Designing a minibinder against a TM2 domain-containing protein

The target is a TM2 domain-containing protein from the Bacteroidota/Chlorobiota group.

Target sequence: MDQQRLDYYILSISKYIEPYALNELREHLSSRDDSVLSRLQGIELRDPMIMLVISILGGTLGIDRFMLGQVGLGVLKLLTGGGCGIWTIIDWFLVSQNTKEYNMAKIREALMYA

Starting binder sequence: SHLEEAKAAVETLIDIFEFARDYLEEDIKKTKKLIKKVENDSDPDEGLIKMNRKELKENQFFLQLVKDEIKNLEKIKAELEAAL

The two are predicted to dock like this:
């Protein structure tokens, strides 16, 4: 494996998986043929921050439709209503974690077929 | 009041999307720099370039969606301010 090519690949995917898994992946790939890296570059990975933004964006689009007929009240209840706000924060954290787990599963799957 | 609380909630949403905008702008900048580094290598990794160009295009699209949502929220904020 060309080490500079591997370094660039690891840098390009660092945001998609947990840091502890990144080191393990680099060690595994270091001893592999370059063709494995070309296969990995073809898989679709999901940016945890982008997935979070999409989740929030979808929520605000629903709020916007609701508010076209009424000023402010629905937004206030959805965003500032006690437990709903806390559960939203928990959901945002879980979206990020789940996305990184999905990405690692995709990478493992691609490595299995190499 | 109801309107003041609604305005505060909209301001919070604007802050969140502005953070997302800044993240996307920085990520786009980093991705462009990485593509340039790989292109200038003596043996460029074309697969990696293609992968990062696709990611760049997607993030530029999402950045525009985030910017458009900030504009919409600022319009809603202005309507709430006018009602106060």
């Amino acid at each position: 494996m060309d080490q500079q090519r591997l370094d660039y690949y690891i840098l390009s995917i660092s945001k998609y998986i947990e840091p502890y898994a990144l080191n393990e992946l680099r060690e595994h790939l270091s001893s592999r043929d370059d063709s494995v890296l070309s296969r990995l570059q073809g898989i679709e990975l999901r940016d945890p921050m982008i997935m979070l933004v999409i989740s929030i964006l979808g929520g605000t689009l629903g709020i916007d439709r609701f508010m076209l007929g009424q000023v402010g009240l629905g937004v206030l209840k959805l965003l500032t209503g006690g437990g709903c706000g806390i559960w939203t924060i928990i959901d945002w954290f879980l979206v990020s974690q789940n996305t990184k787990e999905y990405n690692m599963a995709k990478i493992r799957e691609a490595l299995m077929y190499a | 009041s109801h309107l003041e609380e609604a305005k505060a909630a909209v301001e919070t949403l604007i802050d969140i999307f502005e953070f997302a905008r800044d993240y996307l702008e920085e990520d786009i900048k980093k991705t462009k720099k990485l593509i340039k580094k790989v292109e200038n290598d003596s043996d460029p990794d074309e697969g990696l370039i293609k992968m990062n160009r696709k990611e760049l295009k997607e993030n530029q699209f999402f950045l525009q969606l985030v910017k458009d949502e900030i504009k919409n929220l600022e319009k809603i904020k202005a309507e709430l301010e006018a009602a106060l």

All structures and mutation effects described here are computed predictions, not measurements.

Step 1. N59D is predicted to be beneficial. In the binder's second helix, N59 only grazes target K15 and I50. Aspartate is about the same size but negatively charged, and it forms a salt bridge with K15. That pairing probably outweighs the cost of sitting near target D47, a like charge. Elsewhere, binder N52 gains a hydrogen bond to target S12, while binder Y23 loses one to D47. The mutant becomes the parent sequence.

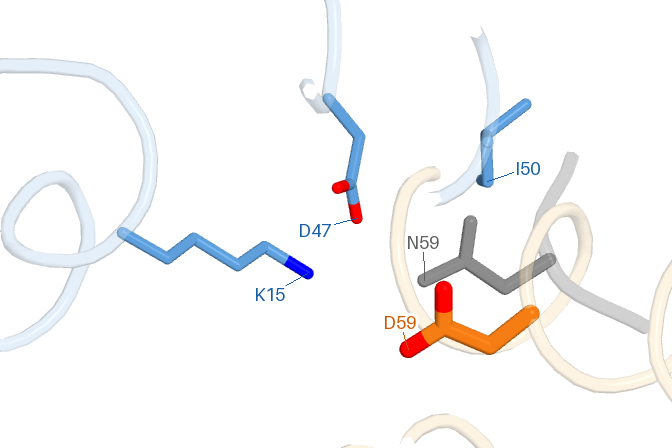
N59D with target K15, D47 and I50, showing the old side chain in gray, the new one in orange and the target's residues in blue. In every panel, a dashed line is a polar contact in that particular model; the discussion ignores those that don't recur across predictions.

Step 2. G47L makes the design far less likely to bind, by the model. Binder G47, in the second helix, lies just within reach of target Q41. The mutant has no reliably placed complex, so there are no new contacts to interpret. One possibility is that leucine needs room that is unavailable where glycine sat. The parent sequence stays.

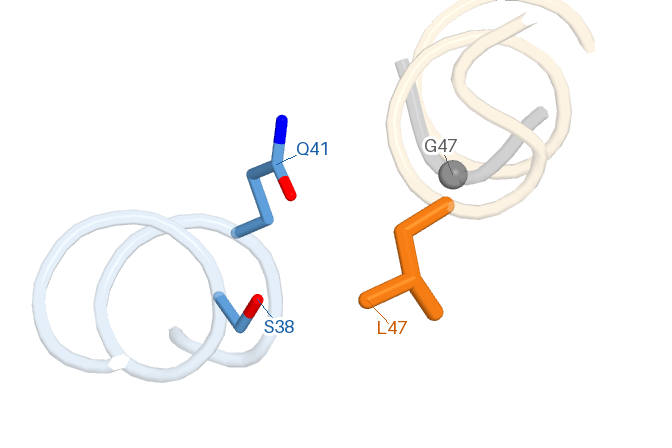
G47L with target S38 and Q41.

Step 3. A20L+L24F scores above the parent sequence. Both positions are in the first helix, where A20 hardly reaches target M49 and V53, and L24 only brushes target I50. Now L20 rests against M49 and V53, and F24 covers all three. Larger nonpolar side chains plausibly fill space over this hydrophobic patch, though their separate shares are unknown. Binder Y23 also recovers its hydrogen bond to target D47. Both mutations are carried forward.

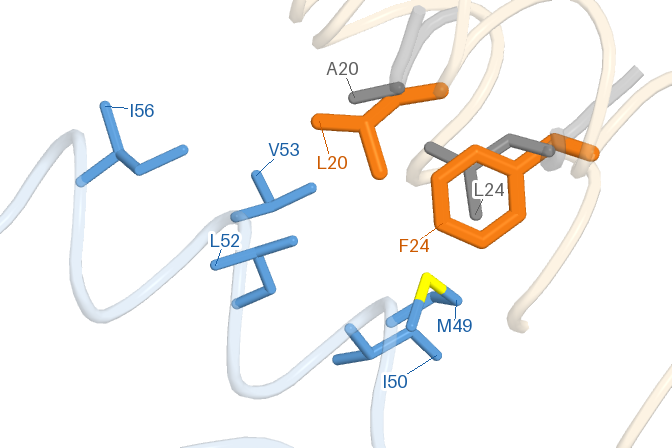
A20L+L24F with target M49, I50, L52, V53 and I56.

Step 4. For F24M+E58G, the predicted effect is strongly negative. Flexible methionine makes only faint contact with target M49 and V53, where the phenylalanine ring packed well, and binder L20 loses V53 too. Position 58, in the second helix, is at the margin of target I50 before and after. Poorer coverage of the patch is a reasonable explanation, but glycine may also destabilize the helix. Neither mutation is kept.

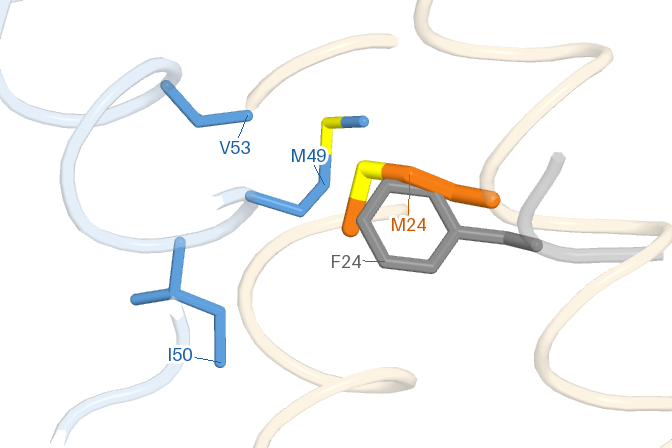
F24M with target M49, I50 and V53.

Step 5. D45Y+L65H is predicted to be strongly deleterious. Binder D45, in the loop between the helices, has a salt bridge with target R5 and a hydrogen bond to target Q41. Tyrosine gives these up to lie against target L37 and hydrogen-bond to its backbone, while binder D43 picks up R5. In the second helix, L65 packs against target L57, but the more polar histidine finds no lasting partner. Either change could be responsible, and both are dropped.

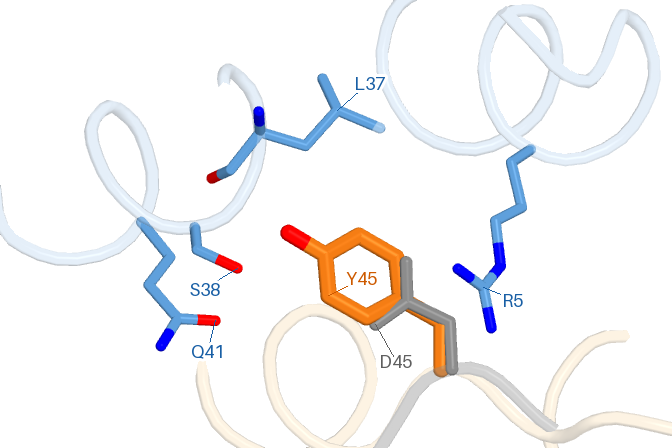
D45Y with target R5, L37, S38 and Q41.

Step 6. I16H+L34Y scores far below the parent sequence. Both sites are in the first helix. Histidine keeps the contact of I16 with target W92 and adds target T88. Tyrosine keeps those of L34 with target Y8, L11 and S12, and adds a hydrogen bond to the Y8 backbone. These local contacts do not explain the drop. The binder may be seated differently, since its L20, Y23 and D27 lose interactions with target M49, D47 and K15, respectively. The pair is discarded.

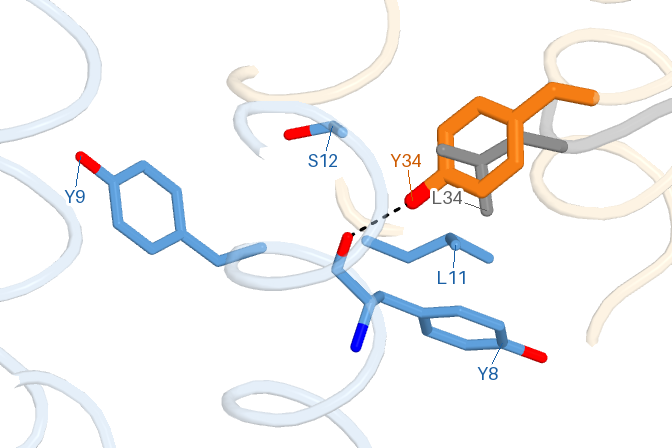
L34Y with target Y8, Y9, L11 and S12.

Step 7. E5H is predicted to be neutral. Near the start of the binder's first helix, neither glutamate nor histidine holds a consistent contact with the target. Removing a negative charge here probably matters little because it has no partner in the parent sequence. E5 is retained.

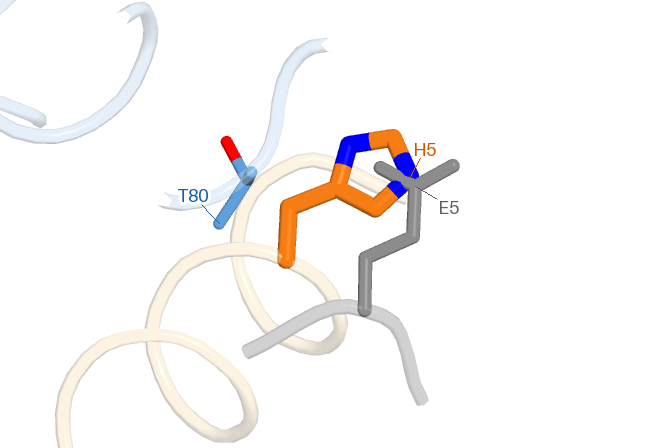
E5H with target T80.

Step 8. With L34S+G47S, the design is much less likely to bind, by the model. Binder L34 spans target Y8, L11 and S12, whereas the small, polar serine scarcely reaches S12. At position 47, serine only skims target S38 and Q41. Lost hydrophobic packing is a plausible cause, but step 2 suggests that replacing G47 can be costly by itself. The parent sequence is unchanged.

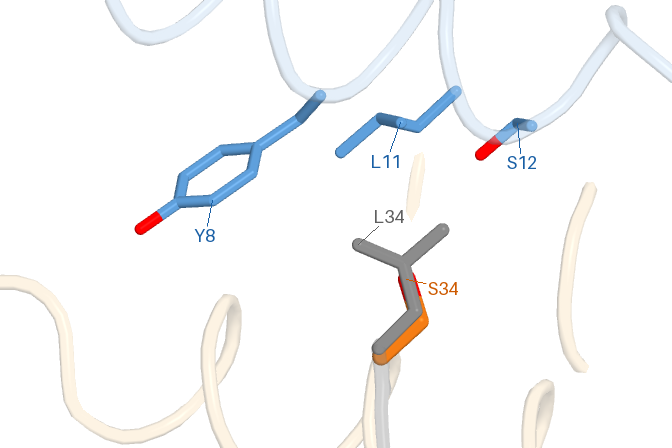
L34S with target Y8, L11 and S12.

Step 9. I16L+Y23W scores about level with the parent sequence. Leucine at 16 preserves the contact with target W92 and adds target I56. Tryptophan at 23, also in the first helix, stays on target M49 and trades the hydrogen bond to target D47 for packing against target K15. Binder L20 loses M49. These conservative swaps may balance gains against losses, and they suggest that the D47 hydrogen bond is replaceable. Neither is adopted.

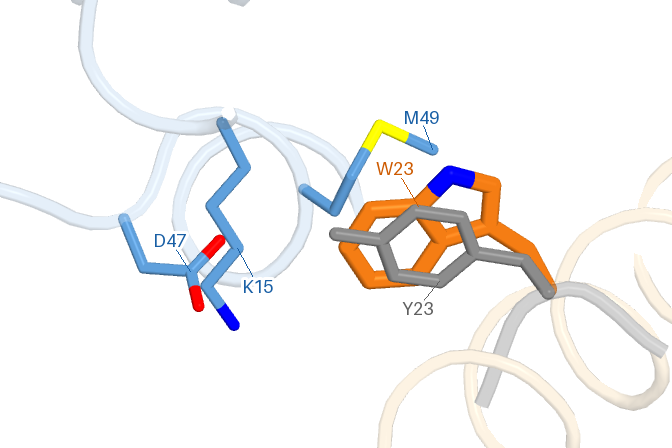
Y23W with target K15, D47 and M49.

Step 10. K54N has essentially no predicted effect. Binder K54, in the second helix, forms a salt bridge with E44 in a target loop, and the shorter, uncharged asparagine makes no persistent contact. The bridge therefore seems to contribute little, as is common when water competes for both charges. K54 stays.

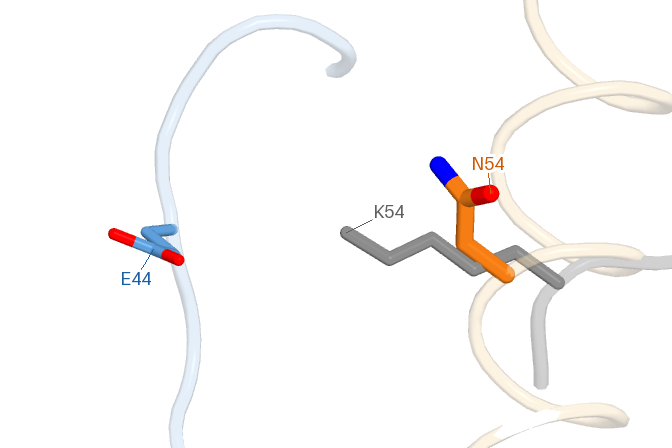
K54N with target E44.

Step 11. The predicted effect of E55S is positive. In the second helix, E55 lies against target Y16 and hydrogen-bonds to it. Serine instead hydrogen-bonds to target K15, and binder M51 loses contact with target Q41. Since binder D27 and D59 and target D47 already bring negative charge to this area, a small neutral partner may suit K15 better than another acid nearby. E55S joins the parent sequence.

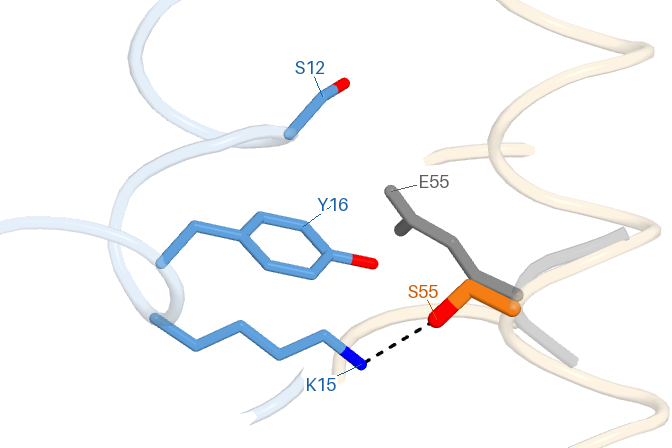
E55S with target S12, K15 and Y16.

Step 12. F19M leaves the design about as likely to bind, by the model. Binder F19, in the first helix, has only a glancing contact with target M49, and methionine has no stable one. Earlier in that helix, binder A9, V10 and L13 gain contacts with target L79, L76 and V75, respectively, without a net benefit. Position 19 appears peripheral, and F19 remains.

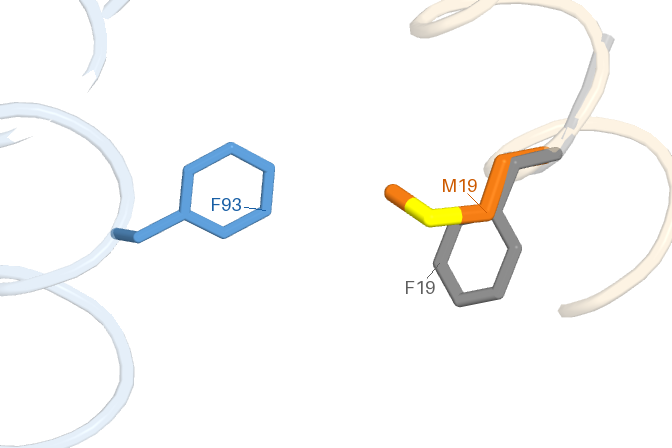
F19M with target F93, the old binder laid onto the new pose.

Step 13. Y23L+M51Q is predicted to be deleterious. Leucine at 23 still meets target M49 but loses both the packing and the hydrogen bond with target D47. In the second helix, M51 sits against target Y9 and S12, whereas polar glutamine only grazes target S12 and Q41. Binder L20 also loses target V53. Given step 9, reduced packing is a likelier cause than the missing hydrogen bond alone, though the two mutations cannot be separated. Both are set aside.

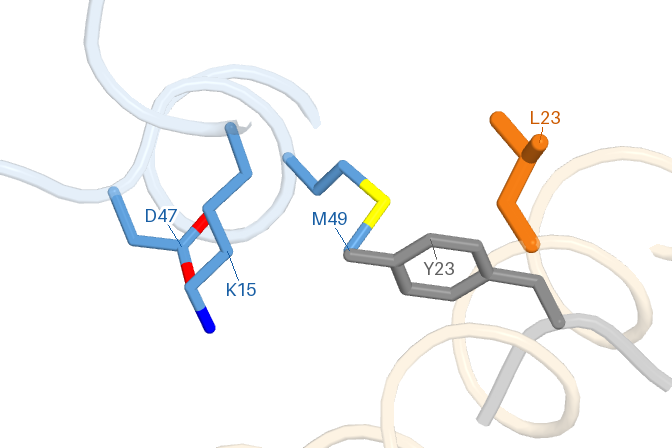
Y23L with target K15, D47 and M49.

Step 14. K37M+V38N comes out neutral in the prediction. At the end of the binder's first helix, K37 and V38 both lean on target Y8, as do their replacements. The backbone of M37 adds a hydrogen bond to Y8, and binder D41 gains one as well. The extra bonds bring no evident gain, and this edge of the ring seems to accept varied side chains. The parent sequence stands.

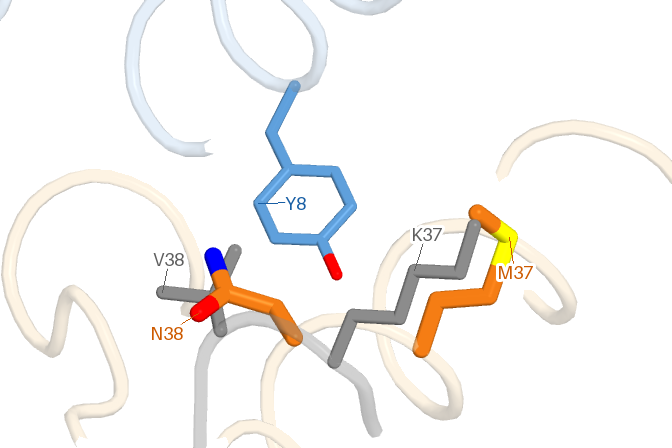
K37M+V38N with target Y8.

Step 15. D45S+F62Y scores about the same as the parent sequence. Serine gives up the loop's salt bridge with target R5 and hydrogen bond to target Q41, although the backbone of binder D43 now bonds to R5. In the second helix, F62 covers target I50, V53 and I54, while tyrosine keeps only I50. New contacts, including binder I16 with target W92, may compensate. The D45 salt bridge thus looks dispensable, so its loss alone is unlikely to explain step 5. Neither mutation is taken up.

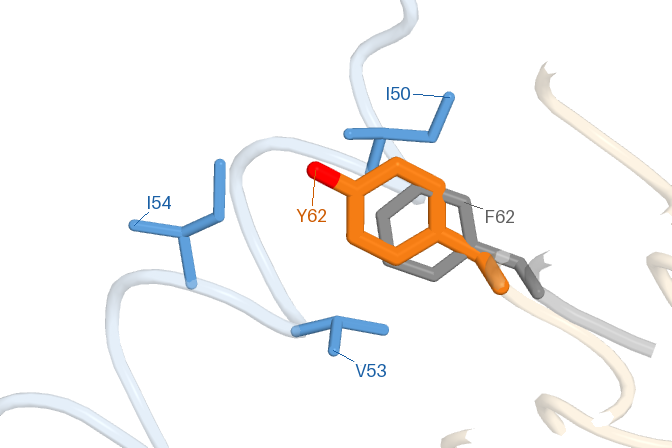
F62Y with target I50, V53 and I54.

Step 16. For N52Q, the predicted effect is negligible. Binder N52, in the second helix, hydrogen-bonds to target S12, and the longer glutamine simply rests against it. Binder M51 regains target Q41 while binder L48 loses target Y9. These look like even trades, and N52 is kept.

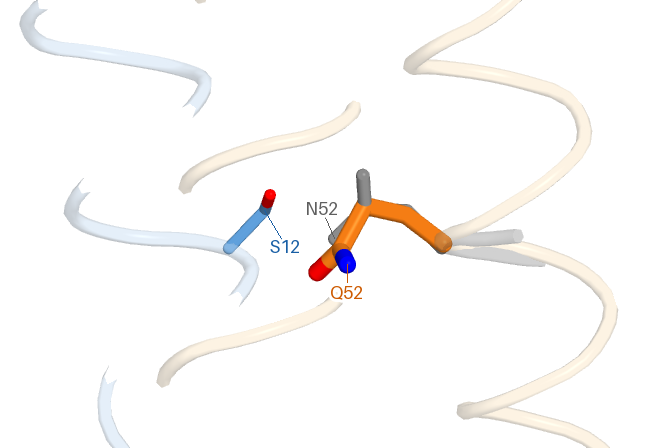
N52Q with target S12.

Step 17. F24Y scores below the parent sequence. The added hydroxyl lets binder position 24 hydrogen-bond to the backbone of target M49 and I50. The ring still covers target I50 and V53 but no longer packs on M49. Binder Y23 also loses its hydrogen bond to target D47, and binder D27 its packing on target K15. Accommodating a polar group at this hydrophobic patch probably costs more than the new bonds return. F24 stays.

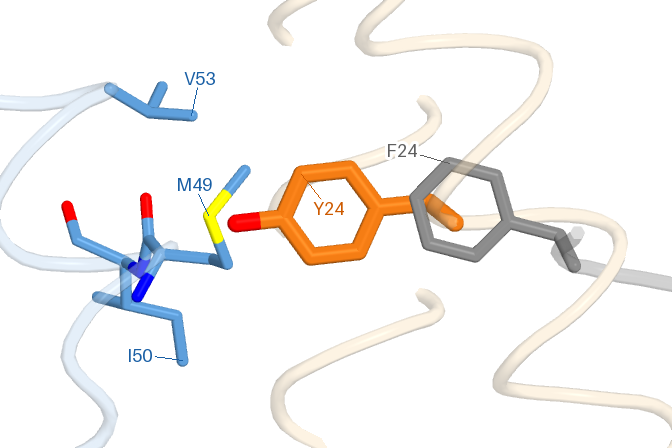
F24Y with target M49, I50 and V53.

The best design overall is the parent sequence from step 11, carrying A20L+L24F+E55S+N59D. It scores far above the starting binder, and its interface is predicted with confidence.

Final binder sequence: SHLEEAKAAVETLIDIFEFLRDYFEEDIKKTKKLIKKVENDSDPDEGLIKMNRKSLKEDQFFLQLVKDEIKNLEKIKAELEAAL

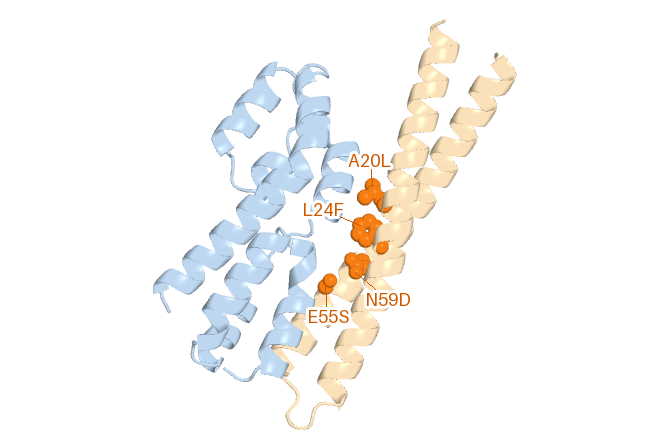
The whole final complex, with the target in pale blue, the binder in pale orange and the side chains that differ from the start as orange spheres.

The predictions favor large nonpolar side chains over target M49, I50 and V53: leucine at binder position 20 and phenylalanine at 24, with an aromatic residue beside them at 23. Binder F62 shares this patch, and F17 and L65 extend the hydrophobic surface to target L57. At target K15, the predictions favor aspartate at binder position 59 and a small, neutral hydrogen-bonding residue, serine, at 55. Around target Y8, Y9, L11 and S12, they support keeping the nonpolar binder residues L34, L48 and M51, although L48 was never varied and the others changed only in pairs.

The clearest things to avoid, by the model, are a bulky replacement for binder G47 and a hydroxyl on the ring at 24. Paired mutations also argue, less firmly, against methionine at 24, serine or tyrosine at 34, and polar residues at 16, 51 or 65. Binder positions 5, 19, 37, 38, 52 and 54 tolerate the substitutions tried, and the salt bridges to target R5 and E44 appear optional. Extra hydrogen bonds are not expected to improve binding when they come at the expense of hydrophobic packing.